# A minibinder on the loops of a cupin domain

The starting design was a helical minibinder of 63 residues, modelled with its third helix lying across the loops and a short stretch of strand of its target, an (S)-ureidoglycine aminohydrolase cupin domain-containing protein from Chloroflexota.

Target sequence: MNASRQNITSTTVSETNLDPWPIGKENILSGDAEAYGTVLWQSKDKLLCNGVWSCTAGKFNWEYTWNETFYLTQGKMTISVNNAESTEYNAGDLVFIPNGTSTTWTIIEPVRKVFHLESETPLEF

Starting binder: QLFDPKMSDEEFIEKVYQILQEKGYEKVTLEMIREVKKKFEGYSYDVQARYMMYLLIRIVREQ

Predicted starting complex, target first:
């Protein structure tokens, strides 16, 4: 029984207040890579969530344990998979990264993104 | 580099306090700064200060 999906939630992405979401120091390769984020909505079982994230210039590793869809609203960055050739992404790009992907992110110009995460295990924030 | 990496935590905390007071954030206390600092241990003082001031300013604006 699931009676709790009820209200539209929304935010204006460019103006959303974000909290510090520090990237673990062990993942930072260069630059400050100062990250901030917030969750707009999370499903009751915590397997789905979406929100807004931002990050200053820097380079870091991220090992995916969930599926991520994101839409880049600001900035310029690249992503490399398994240290292969990097792909550049800019504001306006929609990107999907599947669970199990080993990535390296390079933030060239500070970015802001909308994200949606889909996980097989509950997401904790 | 905005903060001397060799300064003590106490000197760092006091400097962050003074910056926030000068910017008009009178509701920020030393104890609030100490409590928030715990979340960002291990980063350089410059990075800590940016995270801490972002969070502290937001806290007092929402009161």
């Amino acid at each position: 029984m699931n009676a709790s999906r009820q209200n539209i939630t929304s935010t204006t992405v460019s103006e959303t207040n974000l909290d510090p979401w520090p990237i673990g120091k062990e993942n930072i390769l260069s630059g400050d890579a100062e990250a901030y984020g917030t969750v707009l909505w999370q499903s009751k079982d915590k397997l789905l969530c979406n929100g807004v994230w931002s990050c200053t210039a820097g380079k870091f590793n991220w090992e995916y344990t969930w599926n991520e869809t994101f839409y880049l609203t600001q900035g310029k960055m690249t992503i490399s998979v398994n240290n292969a050739e990097s792909t550049e992404y800019n504001a306006g790009d929609l990107v999907f990264i599947p669970n199990g992907t080993s990535t390296t992110w390079t933030i060239i110009e500070p970015v802001r993104k909308v994200f949606h995460l889909e996980s097989e295990t509950p997401l904790e924030f | 580099q905005l903060f001397d990496p060799k300064m003590s935590d106490e000197e760092f905390i006091e400097k962050v306090y003074q910056i926030l007071q000068e910017k008009g954030y009178e509701k920020v206390t030393l104890e609030m700064i100490r409590e928030v600092k715990k979340k960002f241990e291990g980063y350089s003082y410059d990075v800590q200060a940016r995270y801490m001031m972002y969070l502290l300013i937001r806290i007092v604006r929402e009161q």

The binder's Phe40, Tyr43, Tyr51, Tyr54 and Leu55 gathered around the target's Pro20 and Pro22, whose rings offer a nonpolar surface. The tyrosines also made hydrogen bonds to the target's backbone. On either side, the binder's Arg50 formed salt bridges with the target's Asp32 and Glu34, and its Arg58 with Asp19.

All structures and effects described here were computed, with designs judged at their predicted interface, and none was measured. Each design was compared with the best one so far, called the reference. Mutations always refer to the binder.

## Around the target's prolines

The first design combined Phe40His and Ala49Ser. Phe40, in the second helix, had rested against the target's Pro20 and Pro22, while Ala49 had no lasting contact. Predicted binding was reduced, and the binder could not be placed reliably. Histidine is more polar than phenylalanine and may cover prolines less well, though the serine could also have contributed.

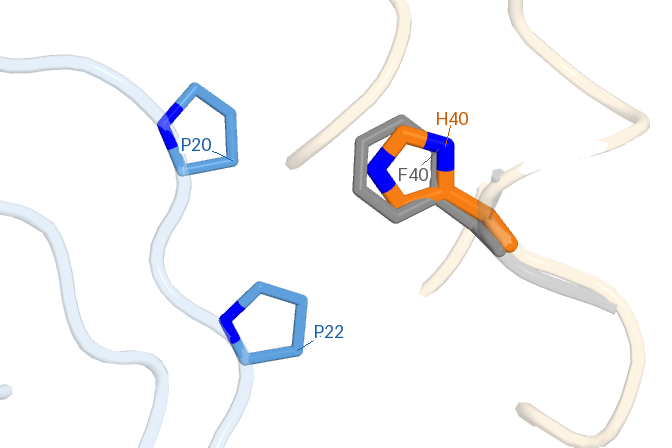
Phe40His overlaid on the reference pose near the target's Pro20 and Pro22, with the old side chain gray, the new one orange and target residues blue. The close-ups each come from a single predicted structure, whose polar contacts are dashed; the text counts only contacts that most of the models share.

Next came Gly42Asp, Tyr51Lys, Leu55Tyr and Arg58Ile. Gly42 had grazed the target's Lys25, Leu55 had touched Pro20, and Arg58 had reached Asn17, Leu18 and Asp19. Tyr51 had contacted both prolines, Glu34 and Tyr36, and hydrogen-bonded to the backbone of Ala35. Predicted affinity fell sharply, and the binding geometry became uncertain. Exchanging a central ring for a charge while removing a salt bridge is a plausible cause.

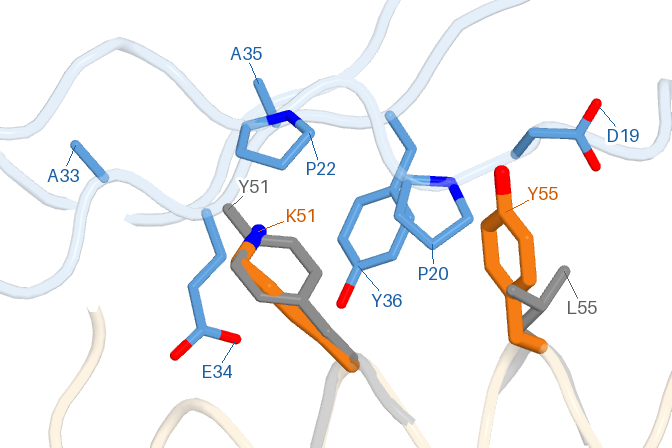
Tyr51Lys and Leu55Tyr overlaid on the reference pose, with target residues including Pro20, Pro22, Ala35 and Tyr36.

Ala49Tyr, Arg50Ala, Tyr54Arg and Leu55Lys all lay in the third helix. Ala49 had been clear of the target, Arg50 had paired with its Asp32 and Glu34, and Leu55 had met Pro20. Tyr54 had leaned on Leu18, Pro20 and Tyr36, with a hydrogen bond to the Leu18 backbone. The set was predicted to destabilize the complex, and no dependable pose emerged. Alanine cannot make salt bridges, which may explain part of the loss.

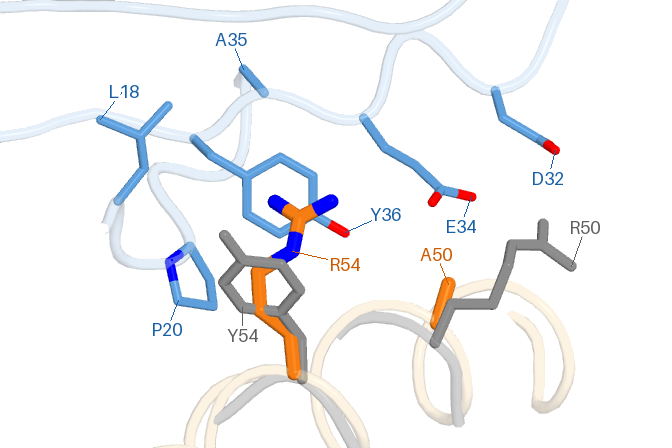
Tyr54Arg and Arg50Ala overlaid on the reference pose, near the target's Leu18, Pro20, Asp32, Glu34 and Tyr36.

Another design carried Phe40Trp, Arg50Phe, Tyr51Phe and Tyr54Phe, altering three rings around the target's Pro20 and the arginine at its acidic pair. These mutations were predicted to be very harmful, leaving the binder's position unresolved. Phenylalanine lacks both tyrosine's hydroxyl and arginine's charge, so aromatic surface probably could not substitute for polar contacts.

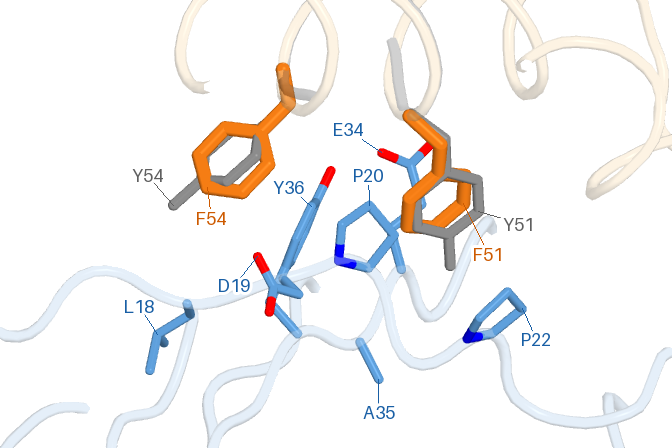
Tyr51Phe and Tyr54Phe overlaid on the reference pose, near the target's Leu18, Pro20, Ala35 and Tyr36.

Gln18Glu and Leu20Phe, in the binder's first helix and away from the target, were tried with Val47Gln and Leu55Lys. Val47 had sat against the target's Glu34, and Leu55 against Pro20. Predicted affinity fell, with no trustworthy model of the contacts. Longer polar side chains may have fitted poorly at the interface, or the phenylalanine may have disturbed the binder's own packing.

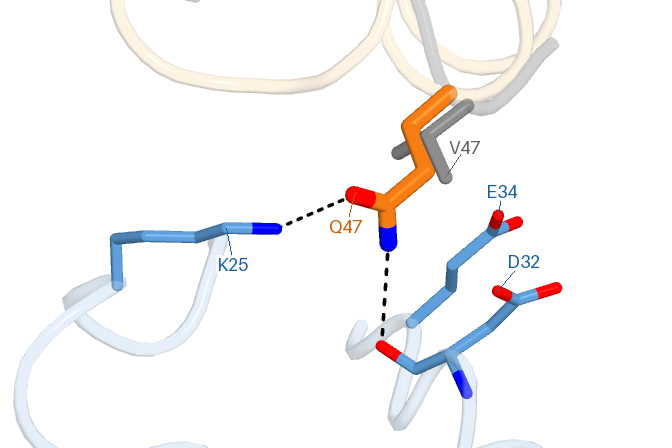
Val47Gln beside the target's Lys25, Asp32 and Glu34.

Phe40Ala, made alone, cut the ring over the target's Pro20 and Pro22 down to a methyl group. Predicted binding was greatly reduced, and the docking became unreliable. Here the effect belongs to a single position. The ring probably covers the prolines, and may also support the binder's fold, in a way that alanine is too small to match.

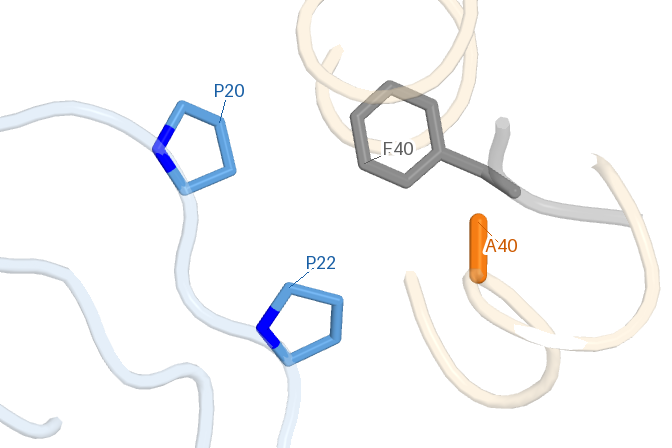
Phe40Ala next to the target's Pro20 and Pro22.

## The tyrosines and their flanking arginines

Tyr43Phe, Arg50Asn, Tyr51Arg and Arg58Ile changed the central tyrosine, both salt-bridging arginines and a tyrosine in the binder's loop. That residue, Tyr43, had lain against the target's Pro22 and Lys25 and hydrogen-bonded to the backbone of Ile23. The combination was predicted to destabilize the complex severely, and its geometry was left in doubt. An arginine at 51 apparently could not make up for the hydroxyls and charges removed.

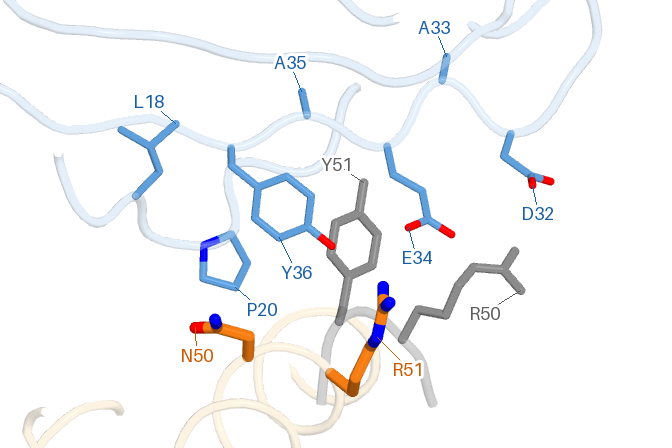
Tyr51Arg and Arg50Asn, with target residues including Pro20, Asp32, Glu34 and Tyr36.

Tyr43Arg, Tyr51Met, Tyr54Val and Arg58Leu replaced side chains that had hydrogen-bonded to the target's backbone at Ile23, Ala35 and Leu18. Predicted affinity dropped steeply, and no convincing arrangement was found. So much ring surface and polar contact changed together that the loss cannot be assigned to any one mutation.

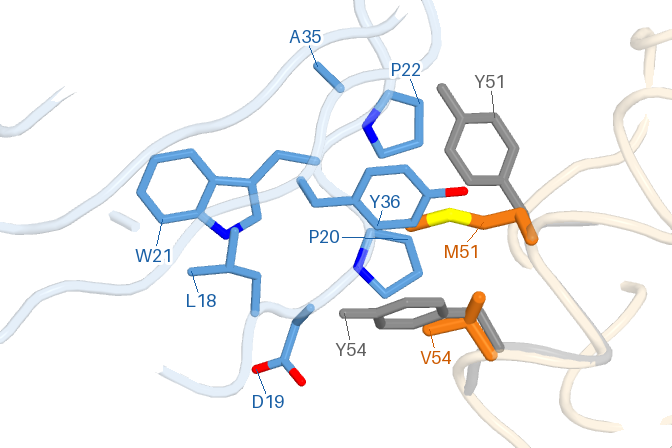
Tyr51Met and Tyr54Val overlaid on the reference pose, with target residues including Leu18, Pro20, Pro22 and Tyr36.

The following design brought together Gly42Ile, Arg50Phe, Tyr51Trp and Arg58Glu. The glycine had skimmed the target's Lys25, the tyrosine had spanned its prolines and strand, and the arginines had faced its acidic residues. Predicted binding was much reduced, without a well-defined pose. Glutamate at 58 would be expected to repel the target's Asp19, and tryptophan may be too bulky for the tyrosine's place.

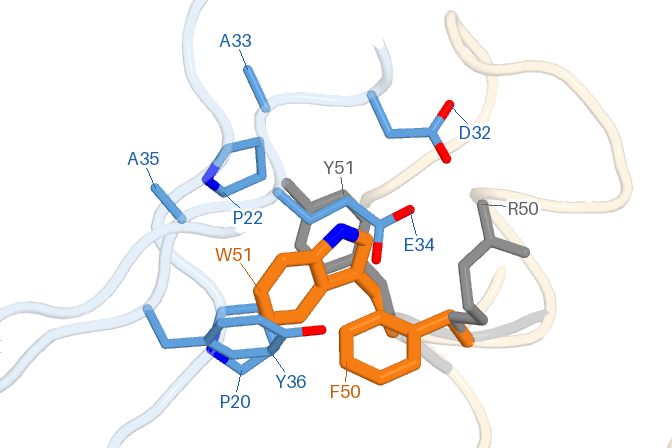
Tyr51Trp and Arg50Phe overlaid on the reference pose, with target residues including Pro20, Pro22, Asp32 and Glu34.

Tyr43Met singled out the loop tyrosine that had met the target's Pro22, Ile23 and Lys25. It was predicted to be harmful, and the binder's placement became uncertain. Methionine is hydrophobic, but it has neither a flat ring nor a hydroxyl, and either could matter here.

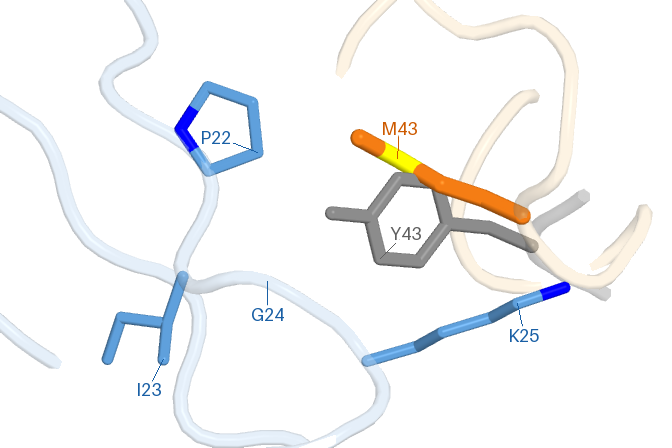
Tyr43Met beside the target's Pro22, Ile23, Gly24 and Lys25.

Glu41Asn, Arg50Lys, Leu55Ile and Glu62Asp were chemically modest swaps. Glu41 had made no persistent contact, Arg50 had bridged the target's Asp32 and Glu34, Leu55 had touched Pro20, and Glu62 had brushed Asn17. Predicted affinity declined, and the contacts could not be read with confidence. Lysine keeps the charge but may engage two carboxylates less well than arginine's broad guanidinium group, although this design did not isolate it.

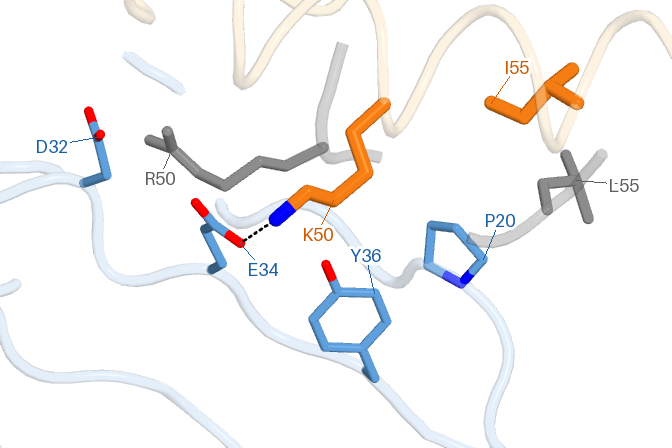
Arg50Lys and Leu55Ile near the target's Pro20, Asp32, Glu34 and Tyr36.

Phe40Glu, Arg50Phe, Leu55Phe and Arg58Tyr changed two nonpolar residues at the target's prolines and both arginines at its acidic side chains. A large destabilization of the complex was predicted, with no clear docking position. Putting a charge by the prolines and rings by the carboxylates probably mismatched both surfaces. The starting design remained the reference.

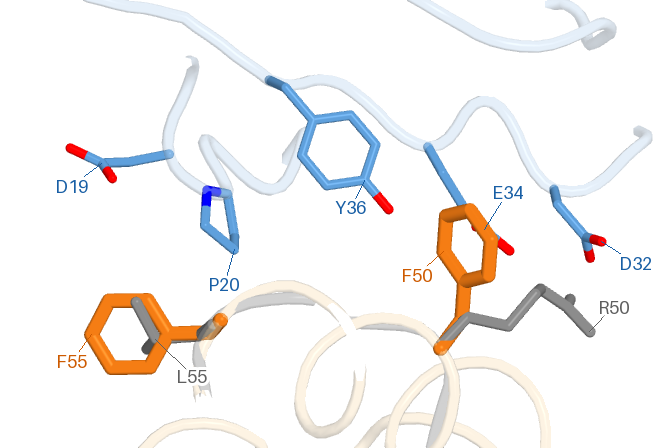
Arg50Phe and Leu55Phe overlaid on the reference pose, near the target's Asp19, Pro20, Asp32, Glu34 and Tyr36.

## Along the third helix

Lys23Glu was paired with Tyr54Arg. Lys23, in the binder's first helix, had no regular contact, whereas Tyr54 had lain against the target's Leu18, Pro20 and Tyr36. Predicted binding was greatly improved, and this design became the reference.

Arg54 kept the hydrogen bond to the Leu18 backbone and the contacts with Pro20 and Tyr36, but no longer packed against Leu18. Glu23 stayed off the target, and Arg58 lost its own bond to the Leu18 backbone. These contacts do not explain the gain, and neither mutation can take sole credit. Tyr54Arg had also appeared in a design with lower predicted affinity, so the accompanying mutations evidently mattered.

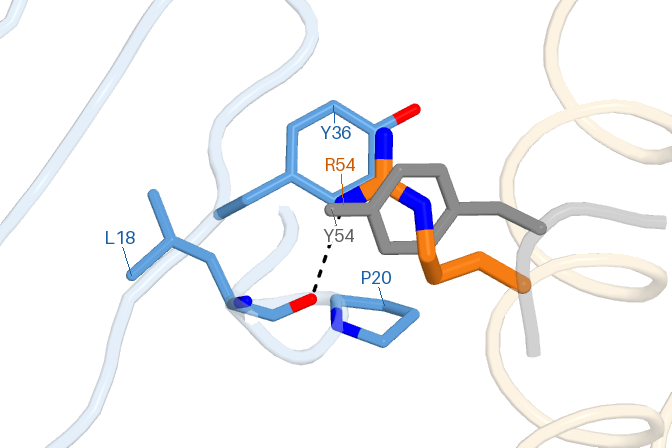
Tyr54Arg beside the target's Leu18, Pro20 and Tyr36.

On this new reference came Gly42Asp, Val47Arg, Arg50Asp and Tyr51His. Gly42 had been just within reach of the target's Lys25, Val47 and Arg50 had both contacted Asp32 and Glu34, and Tyr51 had covered the prolines and strand. The set was predicted to be strongly harmful, gave no reliable pose and was dropped. Aspartate at 50 would face like charges, and histidine is unlikely to reproduce the tyrosine's reach.

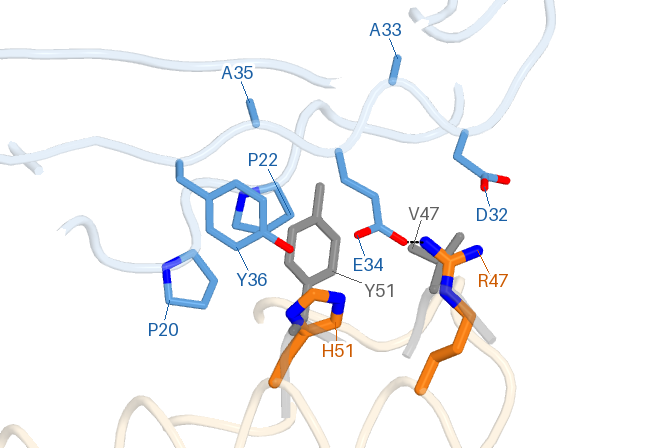
Tyr51His and Val47Arg, with target residues including Pro20, Pro22, Asp32 and Glu34.

Arg54Val, on its own, shortened the side chain that had bonded to the target's Leu18 and touched Pro20 and Tyr36. Predicted affinity rose, and the valine was carried forward. It retained only the Pro20 contact, so the hydrogen bond was dispensable in this background. A compact nonpolar group may suit the proline, with less flexibility to give up on binding than arginine.

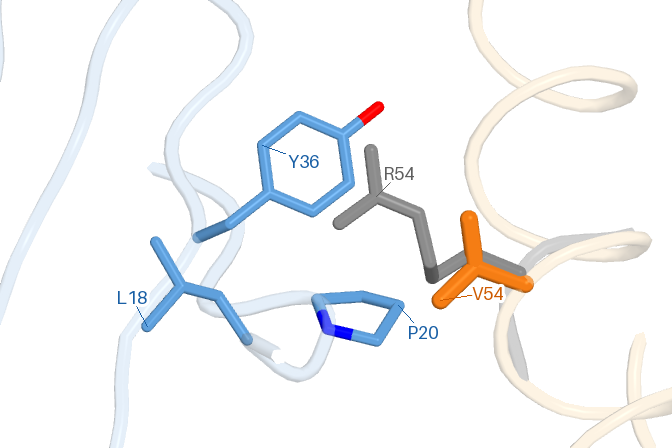
Arg54Val near the target's Leu18, Pro20 and Tyr36.

Glu35Asp, Val36Ala, Gln48Glu and Leu55Asn followed. Of the original binder residues, only Leu55 had consistently touched the target, at Pro20. The mutations were predicted to stabilize the complex, and all four entered the reference. Asn55 only grazed Pro20, and the other three still made no regular contact. Val54 now reached the target's Tyr36 too, so the helix may have settled a little differently, but the cause of the gain is unclear.

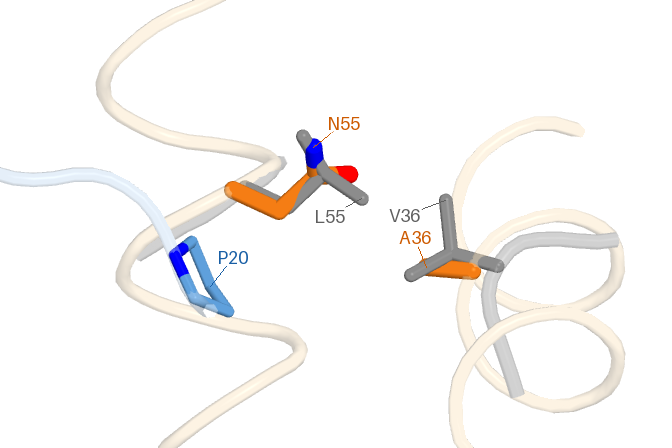
Leu55Asn and Val36Ala, shown with the target's Pro20.

Val47Thr and Val54Tyr replaced one valine lying against the target's Asp32 and Glu34 and another against Pro20 and Tyr36. Predicted affinity fell sharply, and the reference stood. Thr47 gained a hydrogen bond to Glu34 but lost touch with Asp32. Tyr54 contacted Pro20 and Tyr36 without recovering its original bond to Leu18. Its bulk may fit less well than valine, consistent with the earlier gains, or the threonine's bond may not repay the cost of shedding water. The two effects cannot be separated.

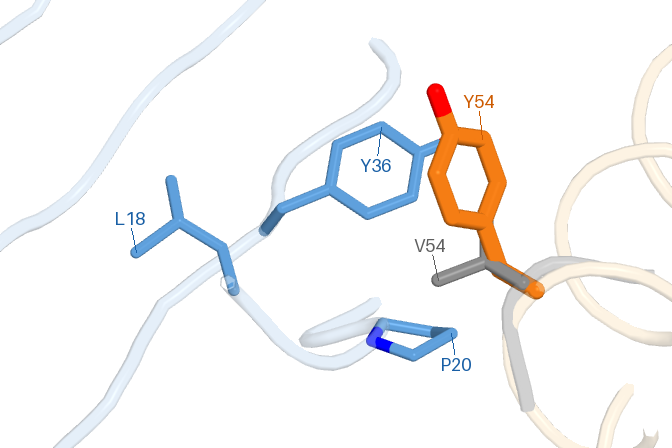
Val54Tyr beside the target's Leu18, Pro20 and Tyr36.

## What the target asks of a binder

The best design carried Lys23Glu, Glu35Asp, Val36Ala, Gln48Glu, Tyr54Val and Leu55Asn. Its interface was confidently modelled, and its predicted binding was greatly improved over the start.

Final binder: QLFDPKMSDEEFIEKVYQILQEEGYEKVTLEMIRDAKKKFEGYSYDVEARYMMVNLIRIVREQ

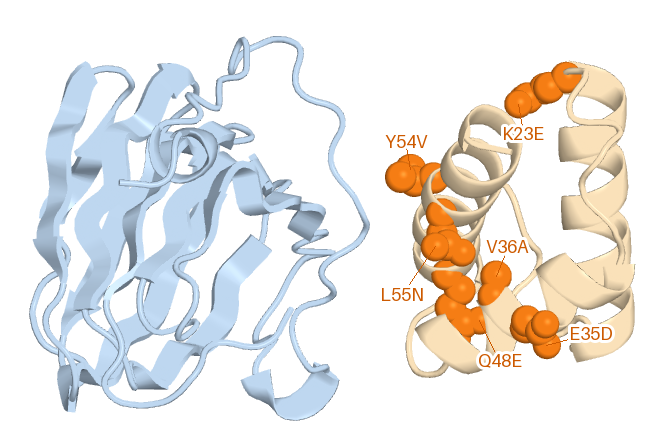
The final complex, with the target pale blue, the binder pale orange and side chains that differ from the start as orange spheres.

The predictions favor aromatic cover for the target's Pro20 and Pro22, supplied by the binder's Phe40, Tyr43 and Tyr51, with the tyrosines also bonding to the target's backbone at Ile23 and Ala35. Single mutations support Phe40 and Tyr43. Every design that changed Tyr51 had much lower predicted affinity, but each carried other mutations too.

They also favor Arg50 facing the target's Asp32 and Glu34, with Val47 alongside, and Arg58 facing Asp19, though none of these was tested alone. At binder position 54, a compact valine against the target's Pro20 and Tyr36 was preferred to arginine, and position 55 did not need a hydrophobic side chain in the final background.

The changes to avoid, according to these predictions, are shrinking or charging the rings at 40, 43 and 51, removing or reversing the charges at 50 and 58, and replacing several of these central residues at once.